# Reading the interface between a nanobody and a YwqK antitoxin

The target is a YwqK family antitoxin from a Streptomyces toxin-antitoxin system. Its binding site consists mostly of strands, with a few loops, and mixes charged side chains with hydrophobic patches.

Target sequence: MSSMRRVDADDPDVDIDMGNRMLYQDELFTGEVAEYQGEQIVCLDVYLDGVRNGLSQMWYPDGAQKLKGTVVNGSALGEFLEWHPNGVLKSRKFFDDDIYSLKEESVWDEQGNLVREWRREDG

Starting nanobody: QVQLVETGGGLVQPGGSLRLSCTASGFFIYNQAMNWVRQAPGKGLEWLSGIQTFTDDTYYADSVKGRFTISRDNAKNTLYLQMNSLQPDDTAVYFCAKGKGSGPFSLGEIEKLHYWGQGTQVTVSS

Here is the predicted structure of the unmutated complex.
């Protein structure tokens, strides 16, 4: 598949059902949902049957990438990367396969200096 | 069913503190940008604070910066607003709210918040 349908989250045909699944024209949505600040895209998420499943991306209003990671069945999985507005890596988070399961985090300042690092101890 | 329920409001004296809670059901708050908004008697809605999905970046209106702190507990699926140094002008109904998507919000975009709790009353008086 070379492309997916993209809808604006503010589109009046976009809604959420009682299970927090994304609908388009009253049907579960598969495709991309975008959010904008003005004309600038600031968020893009992939949905499968109304649930986020795939790439999750965010941008600053000037178009610089802010965040990139993968969502599986509604939950973050694997690495999420975040950048400062100047393009320097701001954070790296690692989520394992448990919901709410941040396992590792590293944070850098705008000059690229590591300022915090943390790892969850699991038994 | 998507539901947001605010608790923790009440009567407090000037200079006091309260912590509001917003418990979500039907979705995971970790996966949503979440917001606090208030409405003072006879006034319009005022956006107060927000917390970004995935990054945990927090944002505050100038009127509450330094006094209020937004946070969340993903295991309890609960959003918090810690309010310190309360004054009579903070008297309002406080709501938690979210939009349809998971993306960021911007200051002053209350019209993009489509899902709201019932609100909890905070009254600051001597």

Every structure and binding effect here comes from computation, not from measurement. Numbering runs sequentially along each chain, without an antibody scheme, and residues belong to the binder unless labelled as the target's. Each mutant is built from and compared with the reference, the best design so far, initially the starting nanobody.

## Across the three binding loops

In CDR1, Y30 rests against target F95 and Y100. In CDR2, T55 touches target L67 and E82, and its backbone hydrogen-bonds to target K93. With Y30V and T55H, is the binder expected to become less sticky?

Prediction: Yes, far less sticky. No reliable pose emerges, so contacts cannot tell us which edit is responsible.

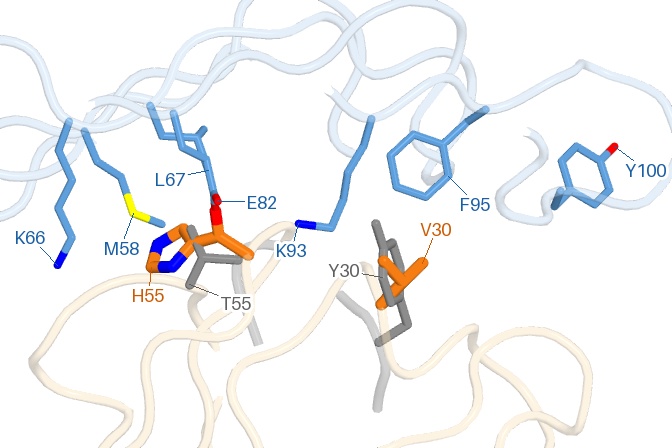
Y30V and T55H near target L67, E82, F95 and Y100, with old side chains gray, new ones orange and target residues blue. Each close-up shows one of several predicted models, with close polar atoms joined by dashes; the text follows the consensus of the predictions, so the two can differ.

In CDR3, G101 grazes target A9 and E35, while S102 hydrogen-bonds to target E35, D45 and R52. In what direction, if any, would G101R with S102R move predicted binding?

Prediction: It stays put. R101 forms salt bridges with target D10 and E35, and R102 with target D45. R102 also sits near the positive target R52, which may offset those gains.

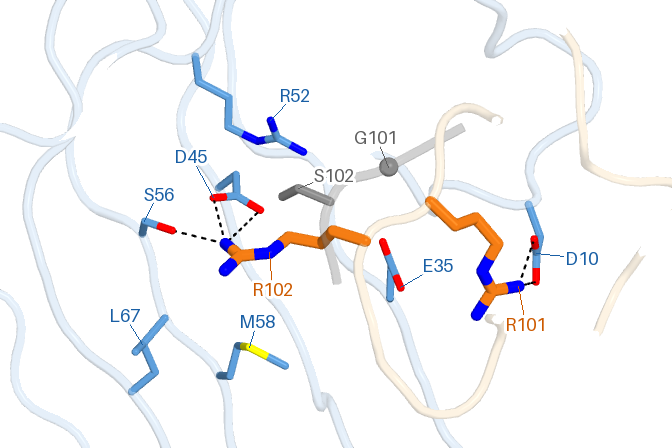
G101R and S102R with target D10, E35, D45 and R52.

N31 hydrogen-bonds to target R52 and G74, and G103 to target E35. Should N31S with G103H make the modelled binder stick better?

Prediction: No, binding stays roughly where it was. The bond to target G74 goes, but those to target R52 and E35 survive, probably because they use the binder's backbone.

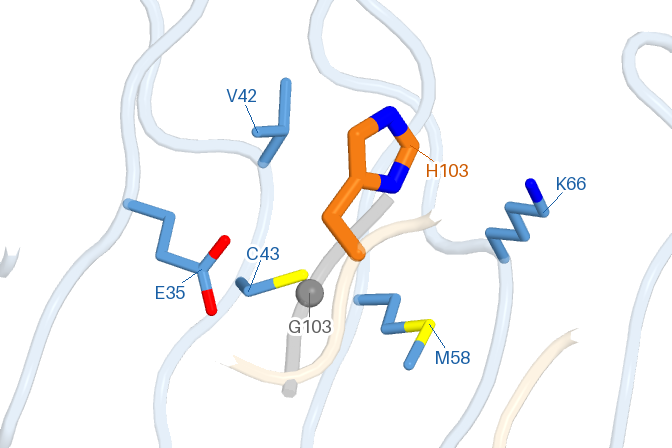
G103H with target E35, V42 and C43.

Return to S102, with its hydrogen bonds to target E35, D45 and R52. Is the S102Y mutant predicted to be less sticky?

Prediction: Yes, less sticky. The tyrosine lies against target N20 and R52 but makes none of those bonds, and G103 loses its own to target E35. New packing by F105 apparently cannot replace this polar network.

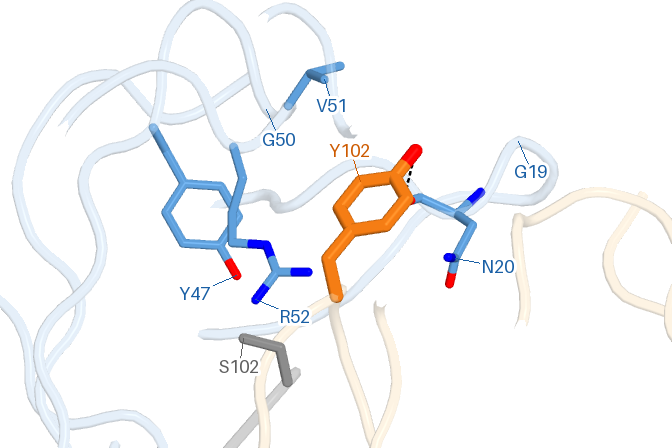
S102Y near target N20, Y47 and R52, with the old binder overlaid on the new pose.

N31 bonds to target R52 and G74, while D57 in CDR2 pairs with target K90 near the like-charged target E82. Which way would N31Y with D57P move computed binding?

Prediction: Downward. The pose is too uncertain to read. Proline removes a charge and restricts the backbone, but the bulky tyrosine could equally be at fault.

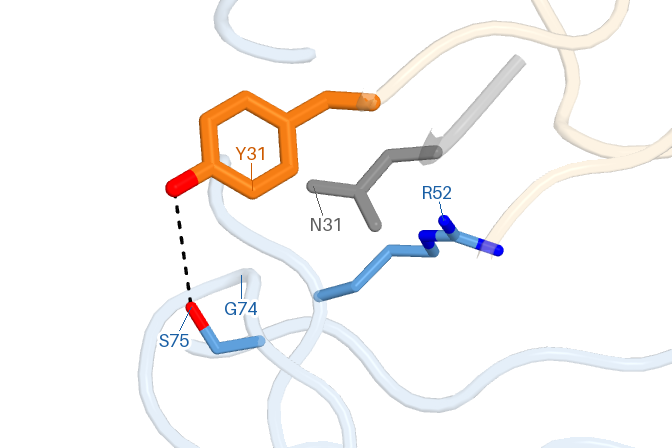
N31Y with target R52, G74 and S75.

## CDR2 and neighbouring CDR1

Q52 lies against target M58. Is Q52K expected to make the binder stick better?

Prediction: No, it makes binding worse. Lysine still reaches target M58, but brings its positive charge close to target K66, a likely source of repulsion.

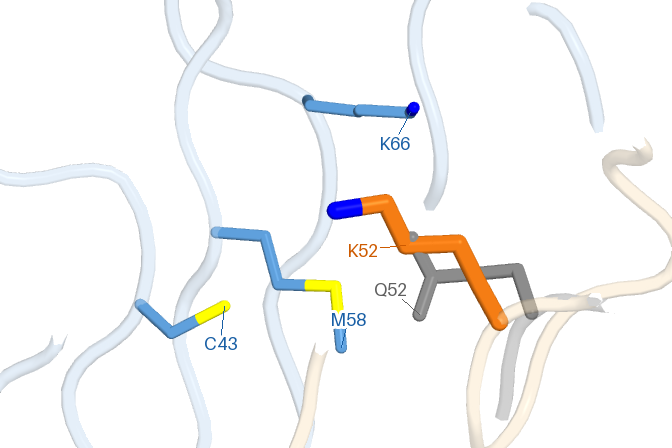
Q52K with target C43, M58 and K66.

Y30 contacts the rings of target F95 and Y100. When Y30F removes its hydroxyl, does the modelled binder become less sticky?

Prediction: No, about equally sticky. Phenylalanine keeps target F95 and trades target Y100 for A76, suggesting that the hydroxyl is dispensable.

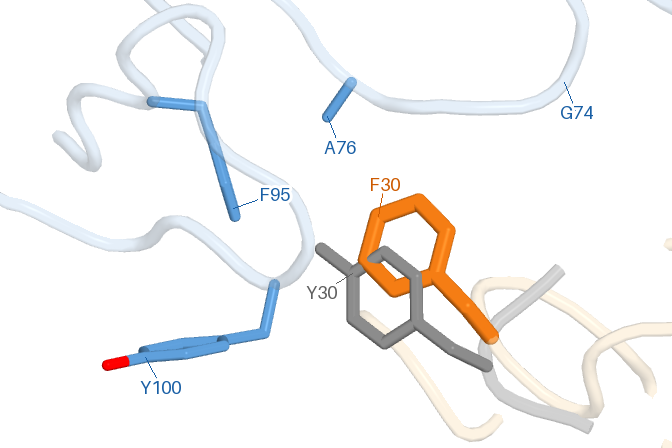
Y30F with target A76, F95 and Y100.

Q52N keeps the amide of the residue touching target M58 but shortens it by one carbon. Where would predicted binding go?

Prediction: Sharply downward. There is no dependable pose to inspect. Taken with the lysine mutant, this suggests that both glutamine's reach and its neutrality matter.

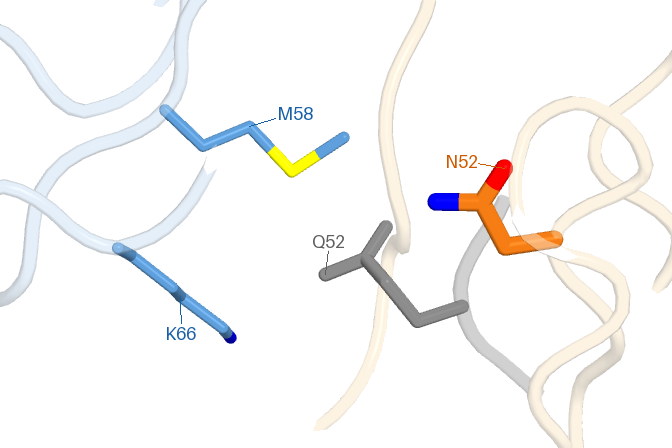
Q52N with target M58 and K66.

The small T55 sits among target L67, E82 and K93. Does T55W improve computed binding?

Prediction: No, it makes binding far worse. The binder finds no convincing placement. Threonine's niche may be too tight for a ring, which would also fit the earlier mutant containing T55H.

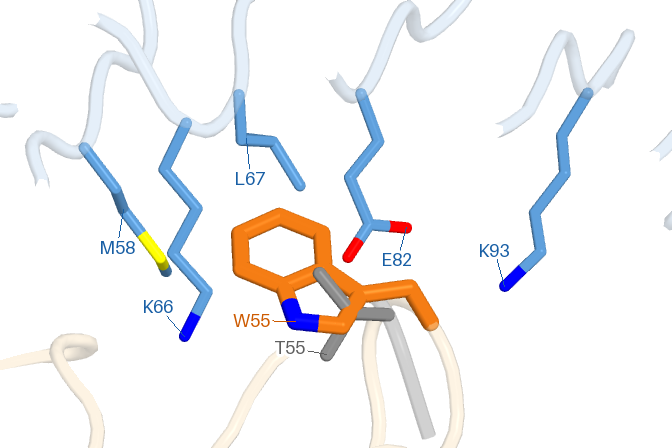
T55W overlaid on the earlier design's pose, near target L67, E82 and K93.

## From CDR3 to the hydrophobic patch

G101 only brushes target A9 and E35, while P104 nestles against target V42 and C43. With G101N and P104R, is the binder predicted to lose stickiness?

Prediction: Yes, it is less sticky. N101 bonds to the backbone of target N20, and R104 pairs with target D45 but approaches target R52. The pose shifts, and Q1 releases target M18. Repulsion or displacement could outweigh the new bonds.

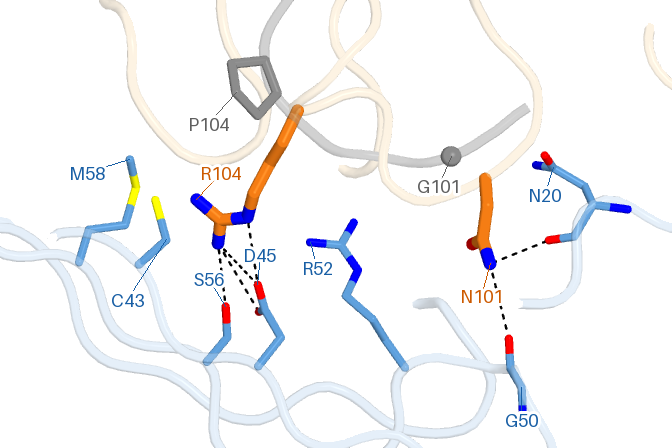
G101N and P104R near target N20, D45 and R52, with the old binder overlaid on the new pose.

N31 bonds to target R52 and G74, whereas Q32 hardly reaches target N20 and R52. In what direction would N31E with Q32L move modelled binding?

Prediction: No direction; it stays about level. E31 keeps the backbone bond to target R52, and L32 remains peripheral. Once more, the bond to target G74 seems expendable.

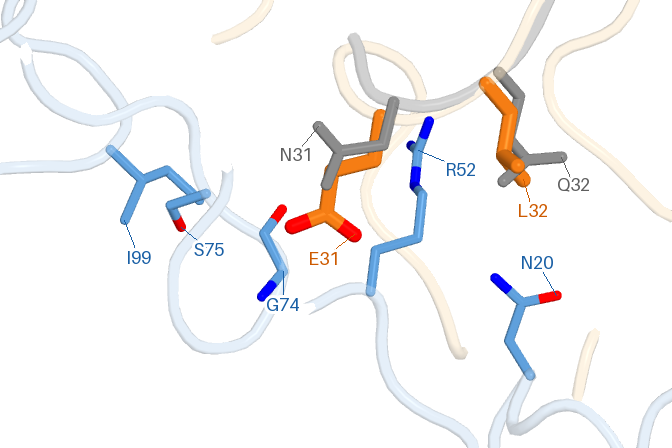
N31E and Q32L with target N20, R52 and G74.

F28 leans on target Y100, and F54 covers target V71, A76 and F80. Is F28K with F54L expected to make the binder stick better?

Prediction: Yes, it improves binding greatly, and this mutant becomes the reference. K28 has no lasting target contact. In a shifted pose, L54 meets target L67, F80 and F95, and its backbone bonds to target K93. Leucine may fit this hydrophobic patch better, although neither edit is tested alone.

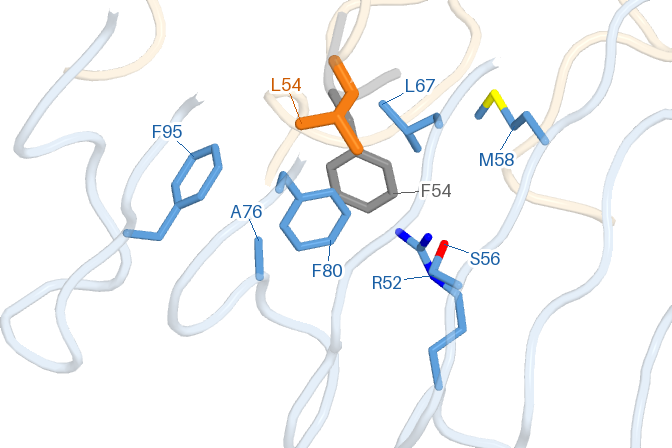
F54L with target L67, A76, F80 and F95.

In this reference, S102 bonds to target E35 and R52, and P104 touches target V42 and C43. With S102D and P104R, does predicted stickiness fall?

Prediction: Yes, steeply. D102 forms a salt bridge with target R52, and R104 with target D45, though again close to the positive target R52. The binder shifts and V2 loses its backbone bond to target M18, so the charge pairs may come at the expense of overall fit.

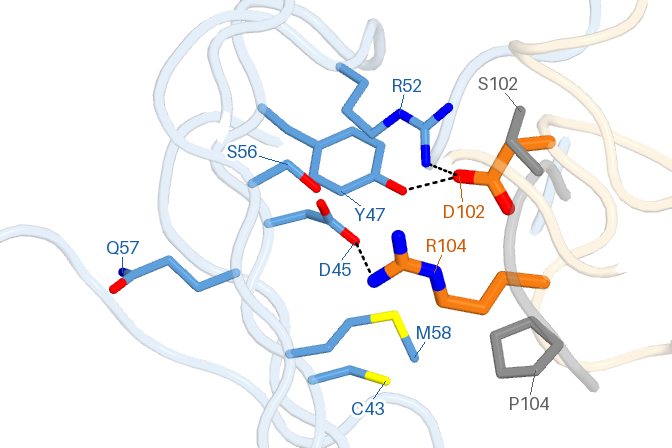
S102D and P104R near target D45, Y47 and R52, with the old binder overlaid on the new pose.

T55 now touches target E82, and H114 in CDR3 touches target I16. Which way would T55R with H114N move computed binding?

Prediction: Far downward. No trustworthy pose remains. Crowding at binder position 55 would fit the earlier mutants, but H114N may contribute.

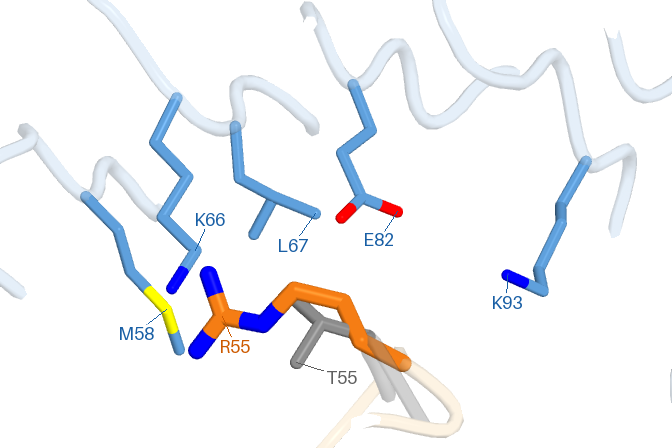
T55R overlaid on the earlier design's pose, near target K66, E82 and K93.

Y30 now contacts target A76, F95 and Y100, and bonds to the backbone of target A76. Does Y30L make the modelled binder stick better?

Prediction: Yes, it improves binding, and Y30L joins the reference. Leucine keeps only target F95, but N31 gains a bond to target S56, T55 regains target L67, and K100 bonds to the backbone of target A9. The smaller hydrophobic side chain may let the loops settle more comfortably.

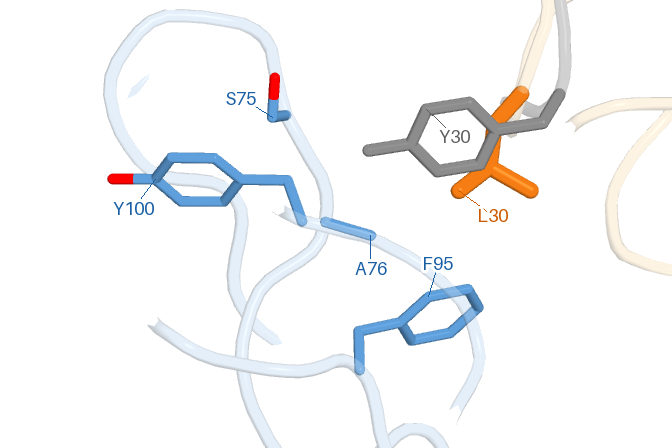
Y30L with target A76, F95 and Y100.

N31 now bonds to target R52 and S56, and L54 rests on target L67 and F80. With N31H and L54W, is the binder expected to become less sticky?

Prediction: Yes, much less sticky. H31 reaches target G74 and S75, and W54 spreads over target L67, V71, A76 and F80. Yet the pose shifts and F105 loses target A9, D10 and E35. Added bulk here may pull part of CDR3 away.

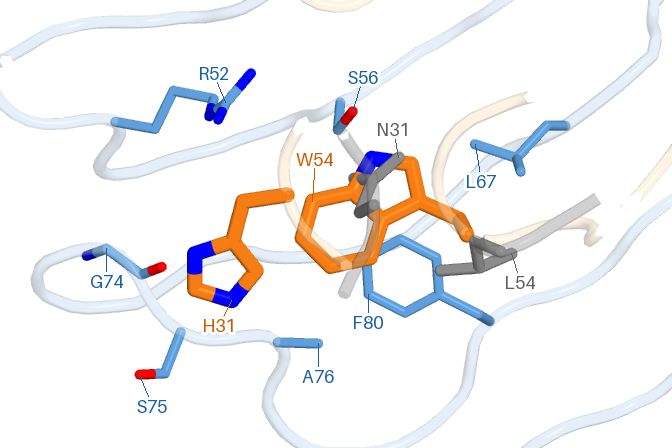
N31H and L54W with target R52, S56, L67, S75 and F80.

## CDR3 around target E35

F105 lies against target A9, D10 and E35, with a backbone bond to the last. In what direction, if any, would F105Y move predicted binding?

Prediction: It stays put, and the reference is unchanged. Tyrosine repeats the same contacts, so its hydroxyl appears to add little here.

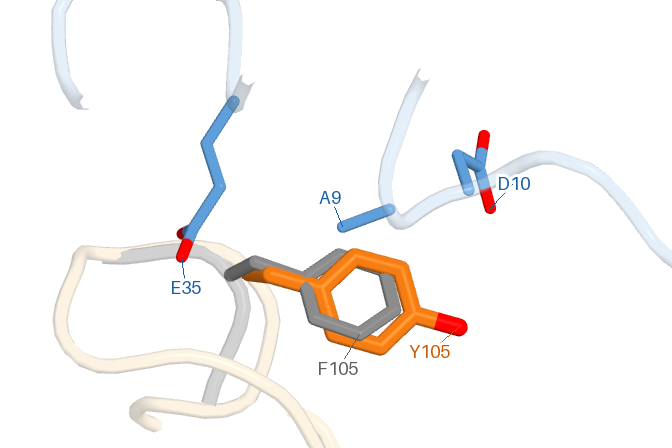
F105Y with target A9, D10 and E35.

G101 just skims target E35, while F105 contacts target A9, D10 and E35. Is G101F with F105Y expected to make the binder stick better?

Prediction: Yes, it improves binding, and both edits enter the reference. F101 packs against target A9, V14, M22, V33 and E35, while Y105 adds hydrogen bonds to target D10 and the backbone of target Y36. Since F105Y alone changes little, filling this largely hydrophobic patch with F101 probably drives the gain, perhaps helped by the tyrosine.

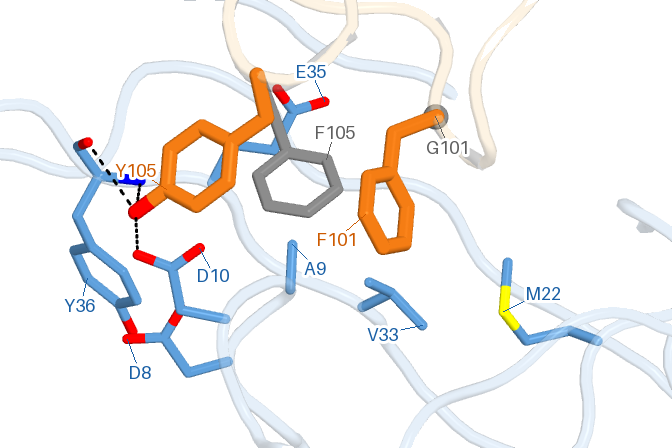
G101F and F105Y with target A9, D10, M22, V33, E35 and Y36.

## The whole interface

The best design carries F28K, Y30L, F54L, G101F and F105Y. It is predicted to bind far better than the starting nanobody, with a confidently modelled interface.

Final sequence: QVQLVETGGGLVQPGGSLRLSCTASGFKILNQAMNWVRQAPGKGLEWLSGIQTLTDDTYYADSVKGRFTISRDNAKNTLYLQMNSLQPDDTAVYFCAKGKFSGPYSLGEIEKLHYWGQGTQVTVSS

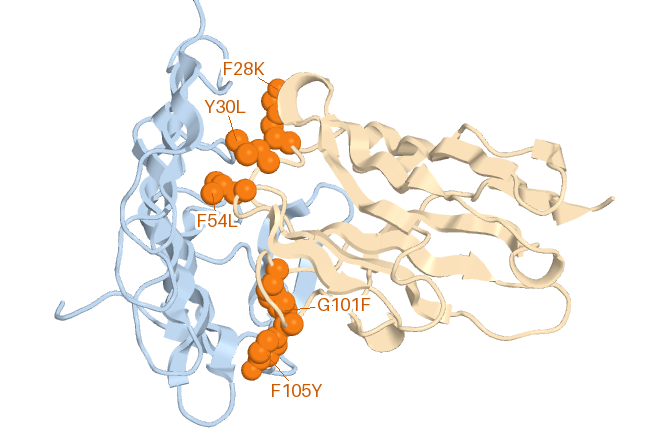
The final complex, with the target pale blue, the binder pale orange and side chains that differ from the start as orange spheres.

What, then, does this target want? Around target L67, F80 and F95, the predictions favor medium-sized hydrophobic side chains: leucine at binder positions 30 and 54, the latter introduced together with F28K. Near target V14, M22 and V33 they favor an aromatic ring, F101, accompanied by Y105.

They also favor keeping neutral Q52 against target M58, compact T55 against target L67 and E82, small polar S102 beside target D45, and P104 on target V42. Backbone bonds from V2, N31 and G103 support the interface, as do salt bridges from D57, K100 and K112 to target K66, D15 and D10, respectively.

The predictions disfavor bulk at binder position 55, a shorter or positive side chain at 52, and tyrosine at 102. Arginine at 104, tryptophan at 54, proline at 57 and rings at 31 are also suspect, though seen only in paired edits. New salt bridges and broader packing are worth little in these models if the binder gives up its fit elsewhere to make them.